Designing an antibody Fv against the cytochrome c oxidase copper chaperone

The surface this Fv covers on the cytochrome c oxidase copper chaperone takes in a lysine-rich loop, parts of the helices that follow it, and the C-terminal tail.

Target sequence: MGNVSEKVEAASTSTTPNNETPKKLKPCCACPETKKVRDACIIENGEENCKHLIEAHKECMRKAGFNI

Starting Fv: VH: QVQLVQSGAEVKKPGSSVKVSCKASGYTFSKYESSWVRQAPGQGLEYLGIIEIFDGMTNYNEKFKGRVTITADKSTSTAYMELSSLRSEDTAVYYCAREPDVDTPDTEDDFVWGQGTMVTVSS VL: DVVMTQSPLSLPVTLGQPASISCRSSQSLVDTDGNDFLYWFQQRPGQSPRRLIYKASNRFSGVPDRFSGSGSGTDFTLKISRVEAEDVGVYYCMQVLLLPFTFGQGTKLEIK

Backbone model:
Amino acid sequence: MGNVSEKVEAASTSTTPNNETPKKLKPCCACPETKKVRDACIIENGEENCKHLIEAHKECMRKAGFNI
Amino acid sequence: QVQLVQSGAEVKKPGSSVKVSCKASGYTFSKYESSWVRQAPGQGLEYLGIIEIFDGMTNYNEKFKGRVTITADKSTSTAYMELSSLRSEDTAVYYCAREPDVDTPDTEDDFVWGQGTMVTVSS
Amino acid sequence: DVVMTQSPLSLPVTLGQPASISCRSSQSLVDTDGNDFLYWFQQRPGQSPRRLIYKASNRFSGVPDRFSGSGSGTDFTLKISRVEAEDVGVYYCMQVLLLPFTFGQGTKLEIK
Repeated sequence: MGNVSEKVEAASTSTTPNNETPKKLKPCCACPETKKVRDACIIENGEENCKHLIEAHKECMRKAGFNI
Repeated sequence: QVQLVQSGAEVKKPGSSVKVSCKASGYTFSKYESSWVRQAPGQGLEYLGIIEIFDGMTNYNEKFKGRVTITADKSTSTAYMELSSLRSEDTAVYYCAREPDVDTPDTEDDFVWGQGTMVTVSS
Repeated sequence: DVVMTQSPLSLPVTLGQPASISCRSSQSLVDTDGNDFLYWFQQRPGQSPRRLIYKASNRFSGVPDRFSGSGSGTDFTLKISRVEAEDVGVYYCMQVLLLPFTFGQGTKLEIK
């Protein structure tokens, strides 16, 4: 519910004929849903028990333009 | 207290590479992001790139694409920035900085700078 | 890239007088929570940048009360209510919302 994607950022509303360049948020903020779930799992269960959530976050970050 | 200590000054020839280290202490290194900034003599500040340390995810300023590599060693709490194919205009002071964590309350630990590393590129 | 524009670039000030530095961004720096991801840094001669203001208006610990930040969205201001000799240096605004992070050109504050 309360997520960064709630914002239809004014910066994503382009006035040029070439439409939006995707916003590139810094790493803490680019994939907040997968980061939150990953971090919670690591705290609760330890990193070794969270590999699928770690990989899910990495995949989101790759789509956001980060080098992994 | 949060502290970032960088490696010493370097003198390099054009075409070579430099690797600057940034040793962190006083916080959980892998929880944070590390960014790199430079300042040519008499000039302003210029952003190079960032690493999310836990997974090693990086993003680089396109101006430096292909020449900048940022890494981190969790076991020594040390981040590194390597700049290749050096030119005379790469002469600058290079800074590491710890980025604010969105989940951390506003604190004095937010956006901490290293002391800087002078890199001089000359024939 | 977000363009950060500072004015003035040179700011001579008489000791004890106020100073004001403008920073304008080419895009809004407000996130969905209403925070402006605009930071101010001070660089004294020969030193590393020193943090002054985070999120447009909040002073870092140890920053004197004479420093204040204001503004939102695209227009931001750093004010020094009474300039002291130790305030000499270059002031930078920095946006930390969108990669690549970008800086203003710097404003050199001098005592005239």

Every structure and outcome here is a computed prediction, untested by experiment. HC and LC mark the binder's heavy and light chains, each numbered sequentially rather than by an antibody scheme, and residues without a chain label belong to the target. Each mutant is compared with the parent sequence, meaning the best design so far.

The first mutant is HC M57A/D101N with LC F101Y. HC Met57 lies against Met61 and Ile68, HC Asp101 has no steady partner, and LC Phe101 rests on Lys26. The set is predicted to strengthen binding and becomes the parent sequence. HC Ala57 touches Phe66 and Ile68, HC Thr58 adds a hydrogen bond to Asn67, LC Tyr101 stays on Lys26, and HC Asn101 remains free. The smaller alanine may let the tail settle closer, though no mutation can be credited alone.

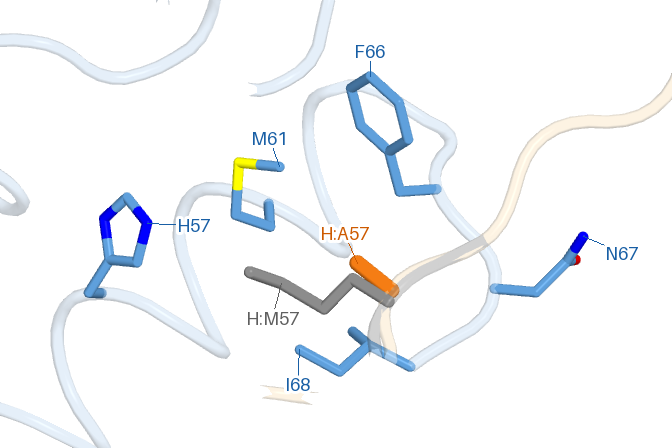
HC M57A near Met61, Phe66 and Ile68, with the old side chain gray, the new one orange and target residues blue. Here and below, any dashes link polar atoms that lie close in one sampled model; a bond that most other predictions lack is treated as absent in the text.

HC E33D with LC D33K shortens a glutamate that touches Pro27 and hydrogen bonds to the Cys28 backbone, and reverses a charge with no steady target contact. This is predicted to be helpful, and both mutations are kept. HC Asp33 only grazes Pro27 and Cys28, and LC Lys33 finds no partner, so the contacts don't explain the gain.

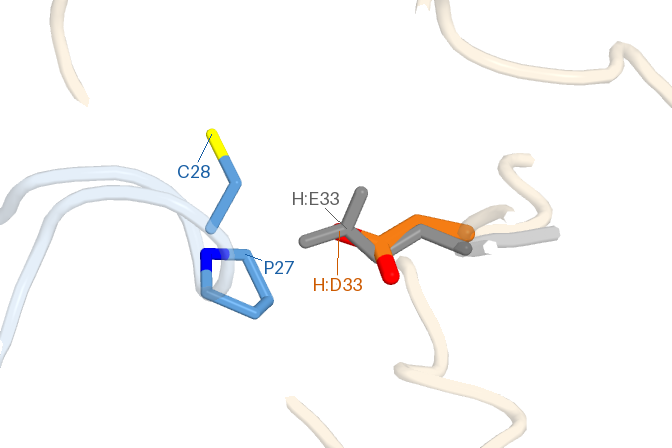
HC E33D beside Pro27 and Cys28.

In HC F54I/N59E, the outgoing phenylalanine covers Arg38 and Ile42, and the asparagine leans on Phe66. The pair is predicted to weaken binding and is dropped. HC Glu59 adds a salt bridge to Lys24, but HC Ile54 loses the helix and HC Ala57 loses Phe66. The lost packing probably outweighs the new charge pair.

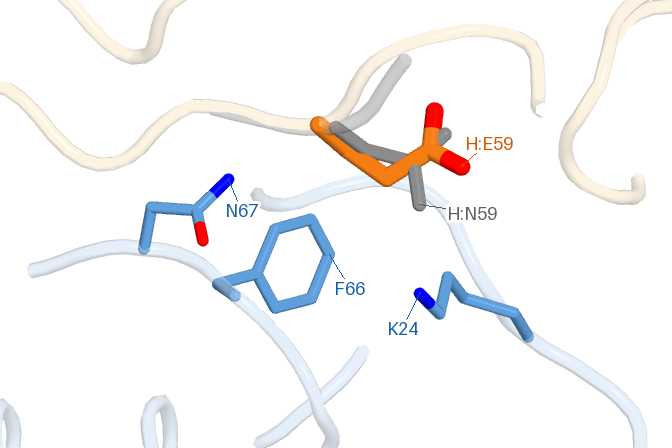
HC N59E with Lys24, Phe66 and Asn67.

Next is HC D55E with LC V96I/Y101G. HC Asp55 pairs with Arg38 and touches Lys58 and Ile68, while Lys26 meets the LC Val96 backbone and the LC Tyr101 side chain. Predicted binding diminishes, so the parent sequence stands. HC Glu55 keeps the salt bridge, but LC Ile96 hardly reaches Lys26 and LC Gly101 lets go. Removing the ring may cost more than HC Glu99 and HC Pro100 recover by contacting that lysine.

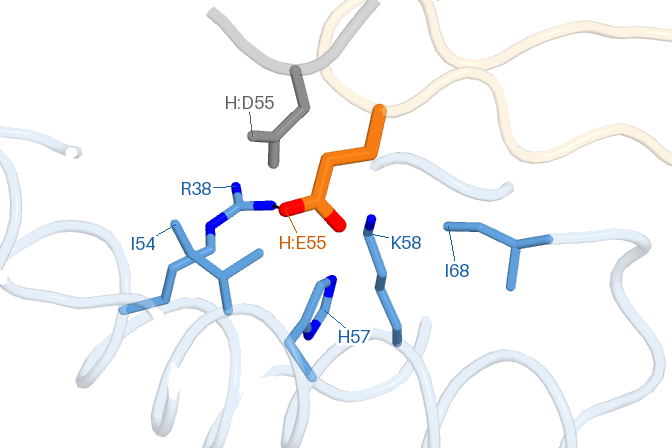
HC D55E among Arg38, Lys58 and Ile68.

HC T58Y/V102F with LC Y101W enlarges residues that contact Asn67, Cys28 and Lys26, respectively. The combination is predicted to be very harmful and is discarded. HC Tyr58 keeps the backbone pairing with Asn67 but loses the other hydrogen bonding, HC Phe102 shifts to Cys29, and LC Trp101 leaves Lys26. These sites may have little room for extra bulk.

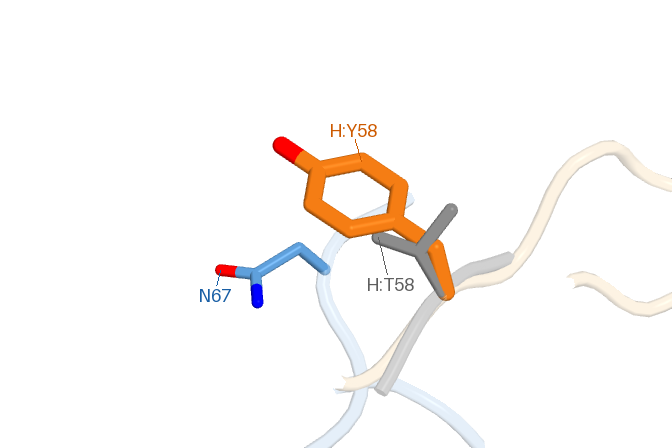
HC T58Y next to Asn67.

HC A57W with LC V96E/Y101Q replaces the alanine against Phe66 and Ile68, along with residues holding Lys26. It is predicted to weaken binding severely and is not kept. No reliable binding arrangement emerges, so crowding of the tail by tryptophan is only a guess.

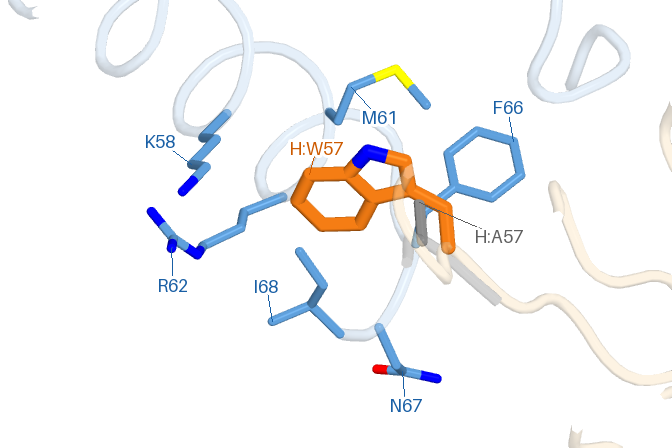
HC A57W near Met61, Phe66 and Ile68.

HC A57V with LC Y101E again changes the alanine on the tail and the tyrosine on Lys26. This mutant is predicted to be harmful and is set aside. LC Glu101 forms a salt bridge with Lys26 and HC Val57 also reaches Pro27, yet HC Thr58 loses all hydrogen bonding to Asn67. The branched valine may push the tail out of register.

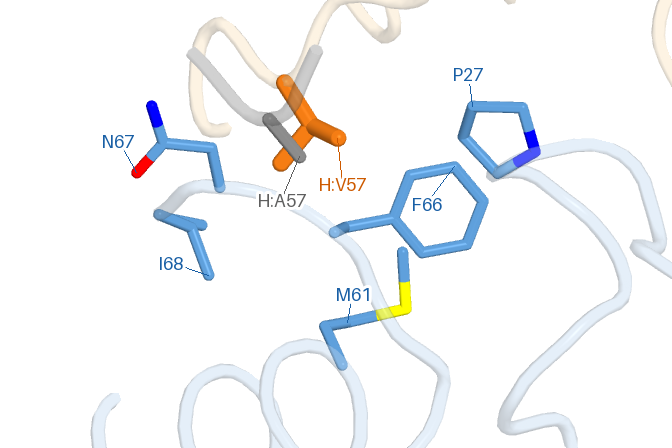
HC A57V with Pro27, Phe66, Asn67 and Ile68.

HC N101D with LC L98Y restores the original aspartate at a site with no steady contact and replaces a leucine lying on Lys23. Together they are predicted to boost binding, giving a new parent sequence. LC Tyr98 spans Lys23 and Leu25, while HC Asp101 just brushes Lys35. HC Glu52 also trades Pro27 for a salt bridge to Arg38 and a hydrogen bond to His57. Broader loop coverage and added negative charge near a basic surface could both contribute.

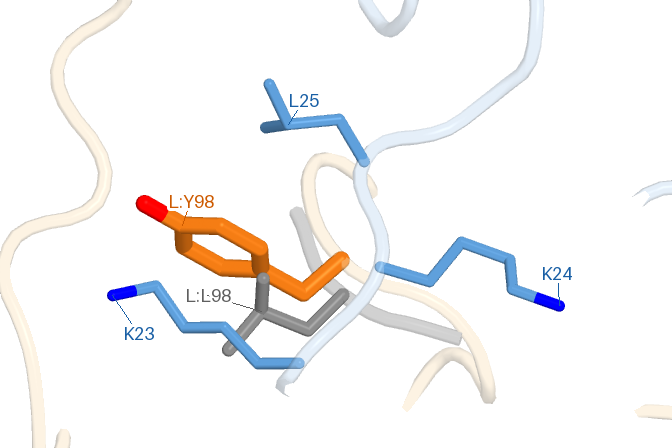
LC L98Y alongside Lys23, Lys24 and Leu25.

HC I50L/F54W/D103P alters the isoleucine on Pro27, the phenylalanine on Arg38, Ile42 and Glu47, and the aspartate paired with Lys35. Binding is predicted to diminish sharply, and the mutations are dropped. HC Leu50 still meets Pro27, but HC Trp54 only skims its patch, and HC Pro103 touches Cys28 instead of Lys35. HC Glu52 swings from Arg38 and His57 toward Lys35. A poorly fitting ring and a reshaped loop are both plausible causes.

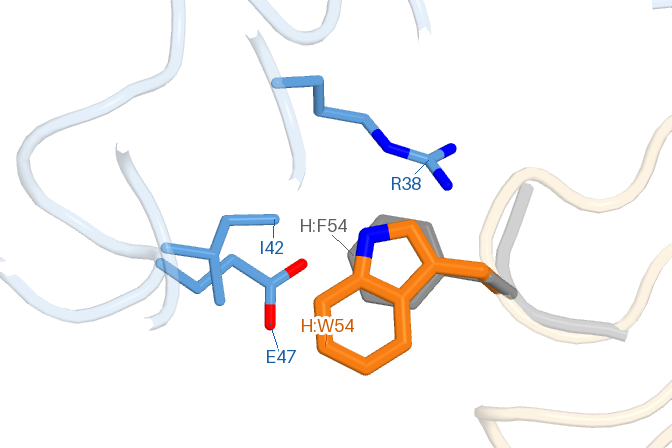
HC F54W by Arg38, Ile42 and Glu47.

HC V102D with LC Y101L swaps the valine on Cys28 and Cys29 and the tyrosine on Lys26. The predicted effect is harmful, so neither is kept. HC Asp102 gains a salt bridge to Lys35, but HC Asp103 loses its own, and LC Leu101 has no steady contact. The mutant seems to give up packing merely to relocate a charge pair.

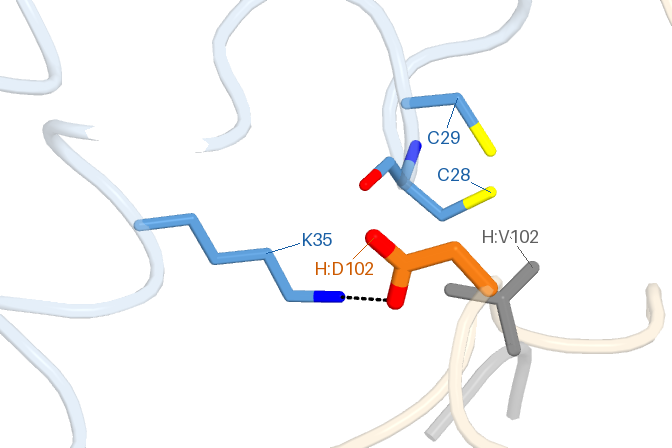
HC V102D with Cys28, Cys29 and Lys35.

The same HC V102D mutation, at the cysteine pair, now comes with LC F37Q, which replaces another ring against Lys26. This too is predicted to weaken binding and is discarded. HC Asp102 touches only Cys28. LC Gln37 hydrogen bonds to Lys26, but that lysine loses its salt bridge to HC Glu99 and its backbone pairing with LC Leu97. Nonpolar packing may suit both sites better.

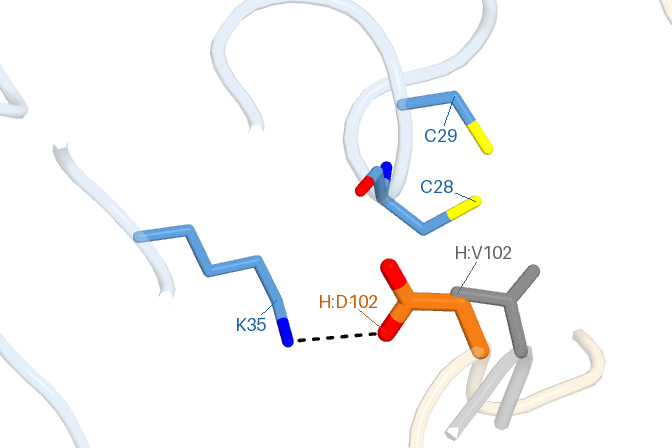
HC V102D near Cys28, Cys29 and Lys35.

HC D55L with LC Y101I removes the aspartate paired with Arg38 and the tyrosine on Lys26. The pair is predicted to diminish binding, leaving the parent sequence in place. HC Leu55 keeps only Lys58, HC Glu52 releases Arg38 and His57, and LC Ile101 misses Lys26. Either site could be responsible, though losing the tyrosine is a recurring feature of poorer mutants.

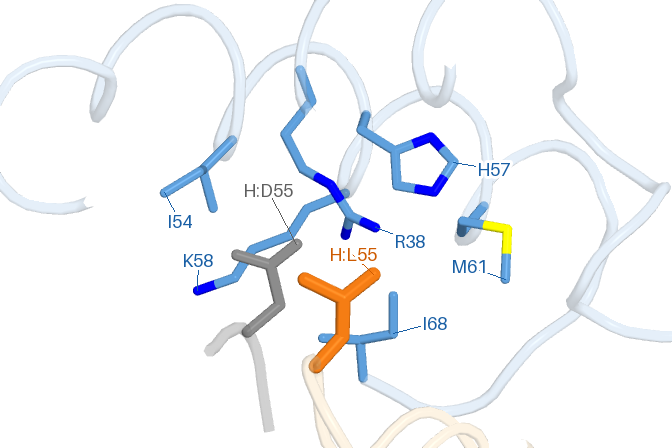
HC D55L among Arg38, His57 and Lys58.

HC D55E/T58D lengthens that same partner of Arg38 and puts a charge in place of the threonine bonded to Asn67. It is predicted to be strongly harmful and is dropped. Both new residues keep those interactions, HC Glu52 loses His57, and HC Asn59 gains a bond to the Gly65 backbone. Such modest shifts don't account for so large a loss.

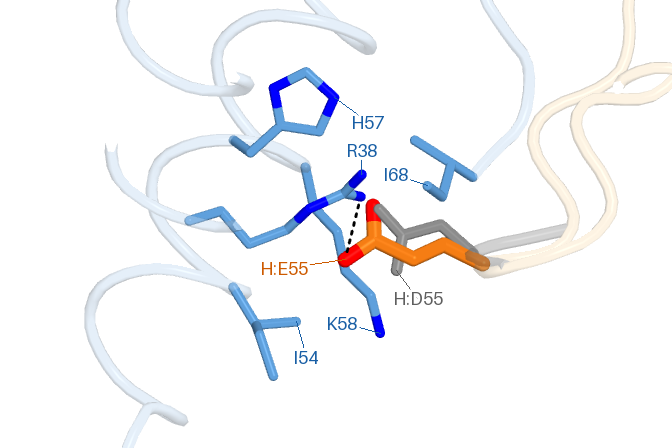
HC D55E beside Arg38, His57 and Lys58.

HC E99R with LC L99S changes the glutamate paired with Lys26 and a leucine that bonds to the Lys24 backbone while nestling among Lys24, Leu25, Lys26 and Phe66. Predicted binding weakens drastically, and the parent sequence stays. The complex is too uncertain to read contacts from. Arginine might repel Lys26, and serine would offer little of the leucine's nonpolar surface.

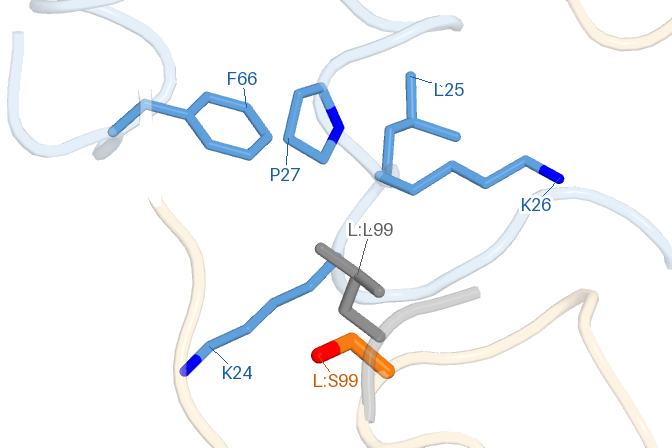
LC L99S with Lys24, Leu25, Lys26 and Phe66.

HC E52V/F54I replaces the glutamate linked to Arg38 and His57 and the ring over Arg38, Ile42 and Glu47. It is predicted to be harmful and is not carried forward. HC Val52 settles on Pro27, HC Ile54 scarcely reaches Arg38, and HC Asp103 loses Lys35. As before, isoleucine appears unable to cover the helix as phenylalanine does.

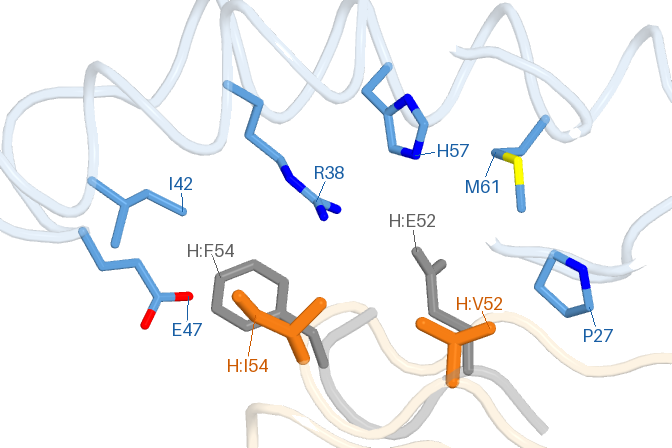
HC E52V/F54I near Pro27, Arg38, Ile42, Glu47 and His57.

HC D55L/E99Q with LC V96N changes the acids paired with Arg38 and Lys26, plus the valine whose backbone bonds to Lys26. The set is predicted to be harmless but no improvement, so the parent sequence is retained. Those salt bridges vanish, as do the links from HC Glu52 to Arg38 and His57, while LC Asn96 adds a hydrogen bond to Lys26. That bond may compensate, or the salt bridges may be worth less than they look. The result also casts suspicion on LC Y101I in the earlier HC D55L mutant.

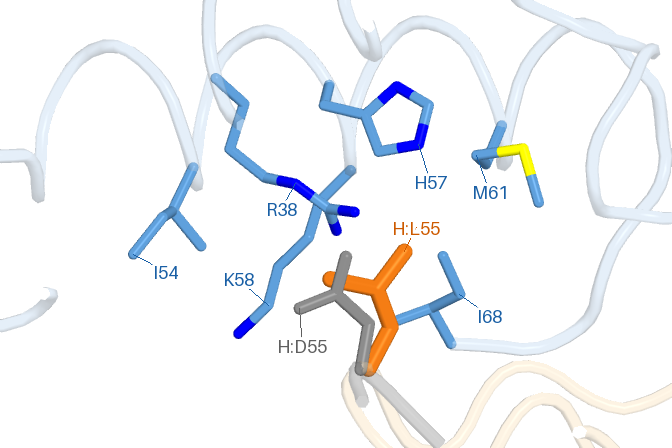
HC D55L with Arg38, His57 and Lys58.

The best design overall carries HC E33D/M57A and LC D33K/L98Y/F101Y. Together these are predicted to strengthen binding greatly over the start, with moderate confidence in the modelled interface.

Final Fv: VH: QVQLVQSGAEVKKPGSSVKVSCKASGYTFSKYDSSWVRQAPGQGLEYLGIIEIFDGATNYNEKFKGRVTITADKSTSTAYMELSSLRSEDTAVYYCAREPDVDTPDTEDDFVWGQGTMVTVSS VL: DVVMTQSPLSLPVTLGQPASISCRSSQSLVDTKGNDFLYWFQQRPGQSPRRLIYKASNRFSGVPDRFSGSGSGTDFTLKISRVEAEDVGVYYCMQVLYLPYTFGQGTKLEIK

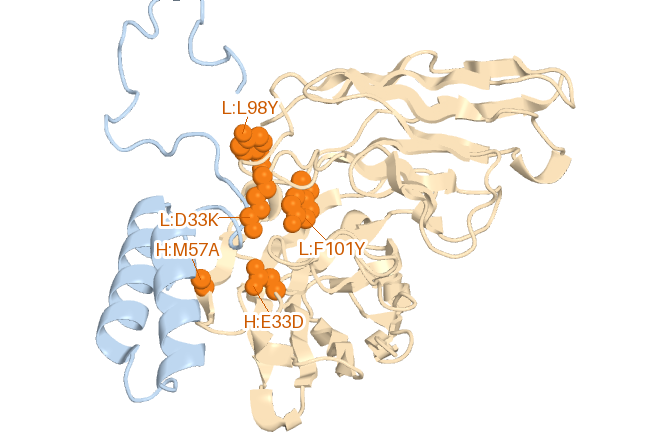
The whole final complex, with the target pale blue, the binder pale orange and side chains that differ from the start as orange spheres.

Since the mutations always come in groups, preferences at single positions are inferences. On the lysine-rich loop, the predictions favor enclosing Lys26 with the rings of LC Phe37 and LC Tyr101, backbone pairing through LC Leu97 and LC Leu99, and LC Tyr98 across Lys23 and Leu25. Nonpolar HC Ile50 and HC Val102 cover Pro27 and the adjacent cysteines. At the tail they favor a small HC Ala57 beside HC Thr58, which hydrogen bonds to Asn67. On the helices they favor HC Phe54, with HC Glu52, HC Asp55 and HC Asp103 facing Arg38 and Lys35, although the Arg38 salt bridges appear dispensable in at least one setting.

The predictions argue against extra bulk at HC 57 or 58, glutamate at HC 55, phenylalanine or aspartate at HC 102, and replacing HC Phe54 or LC Tyr101 with either tryptophan or an aliphatic residue. They also disfavor gaining a salt bridge at the expense of existing packing or backbone hydrogen bonds.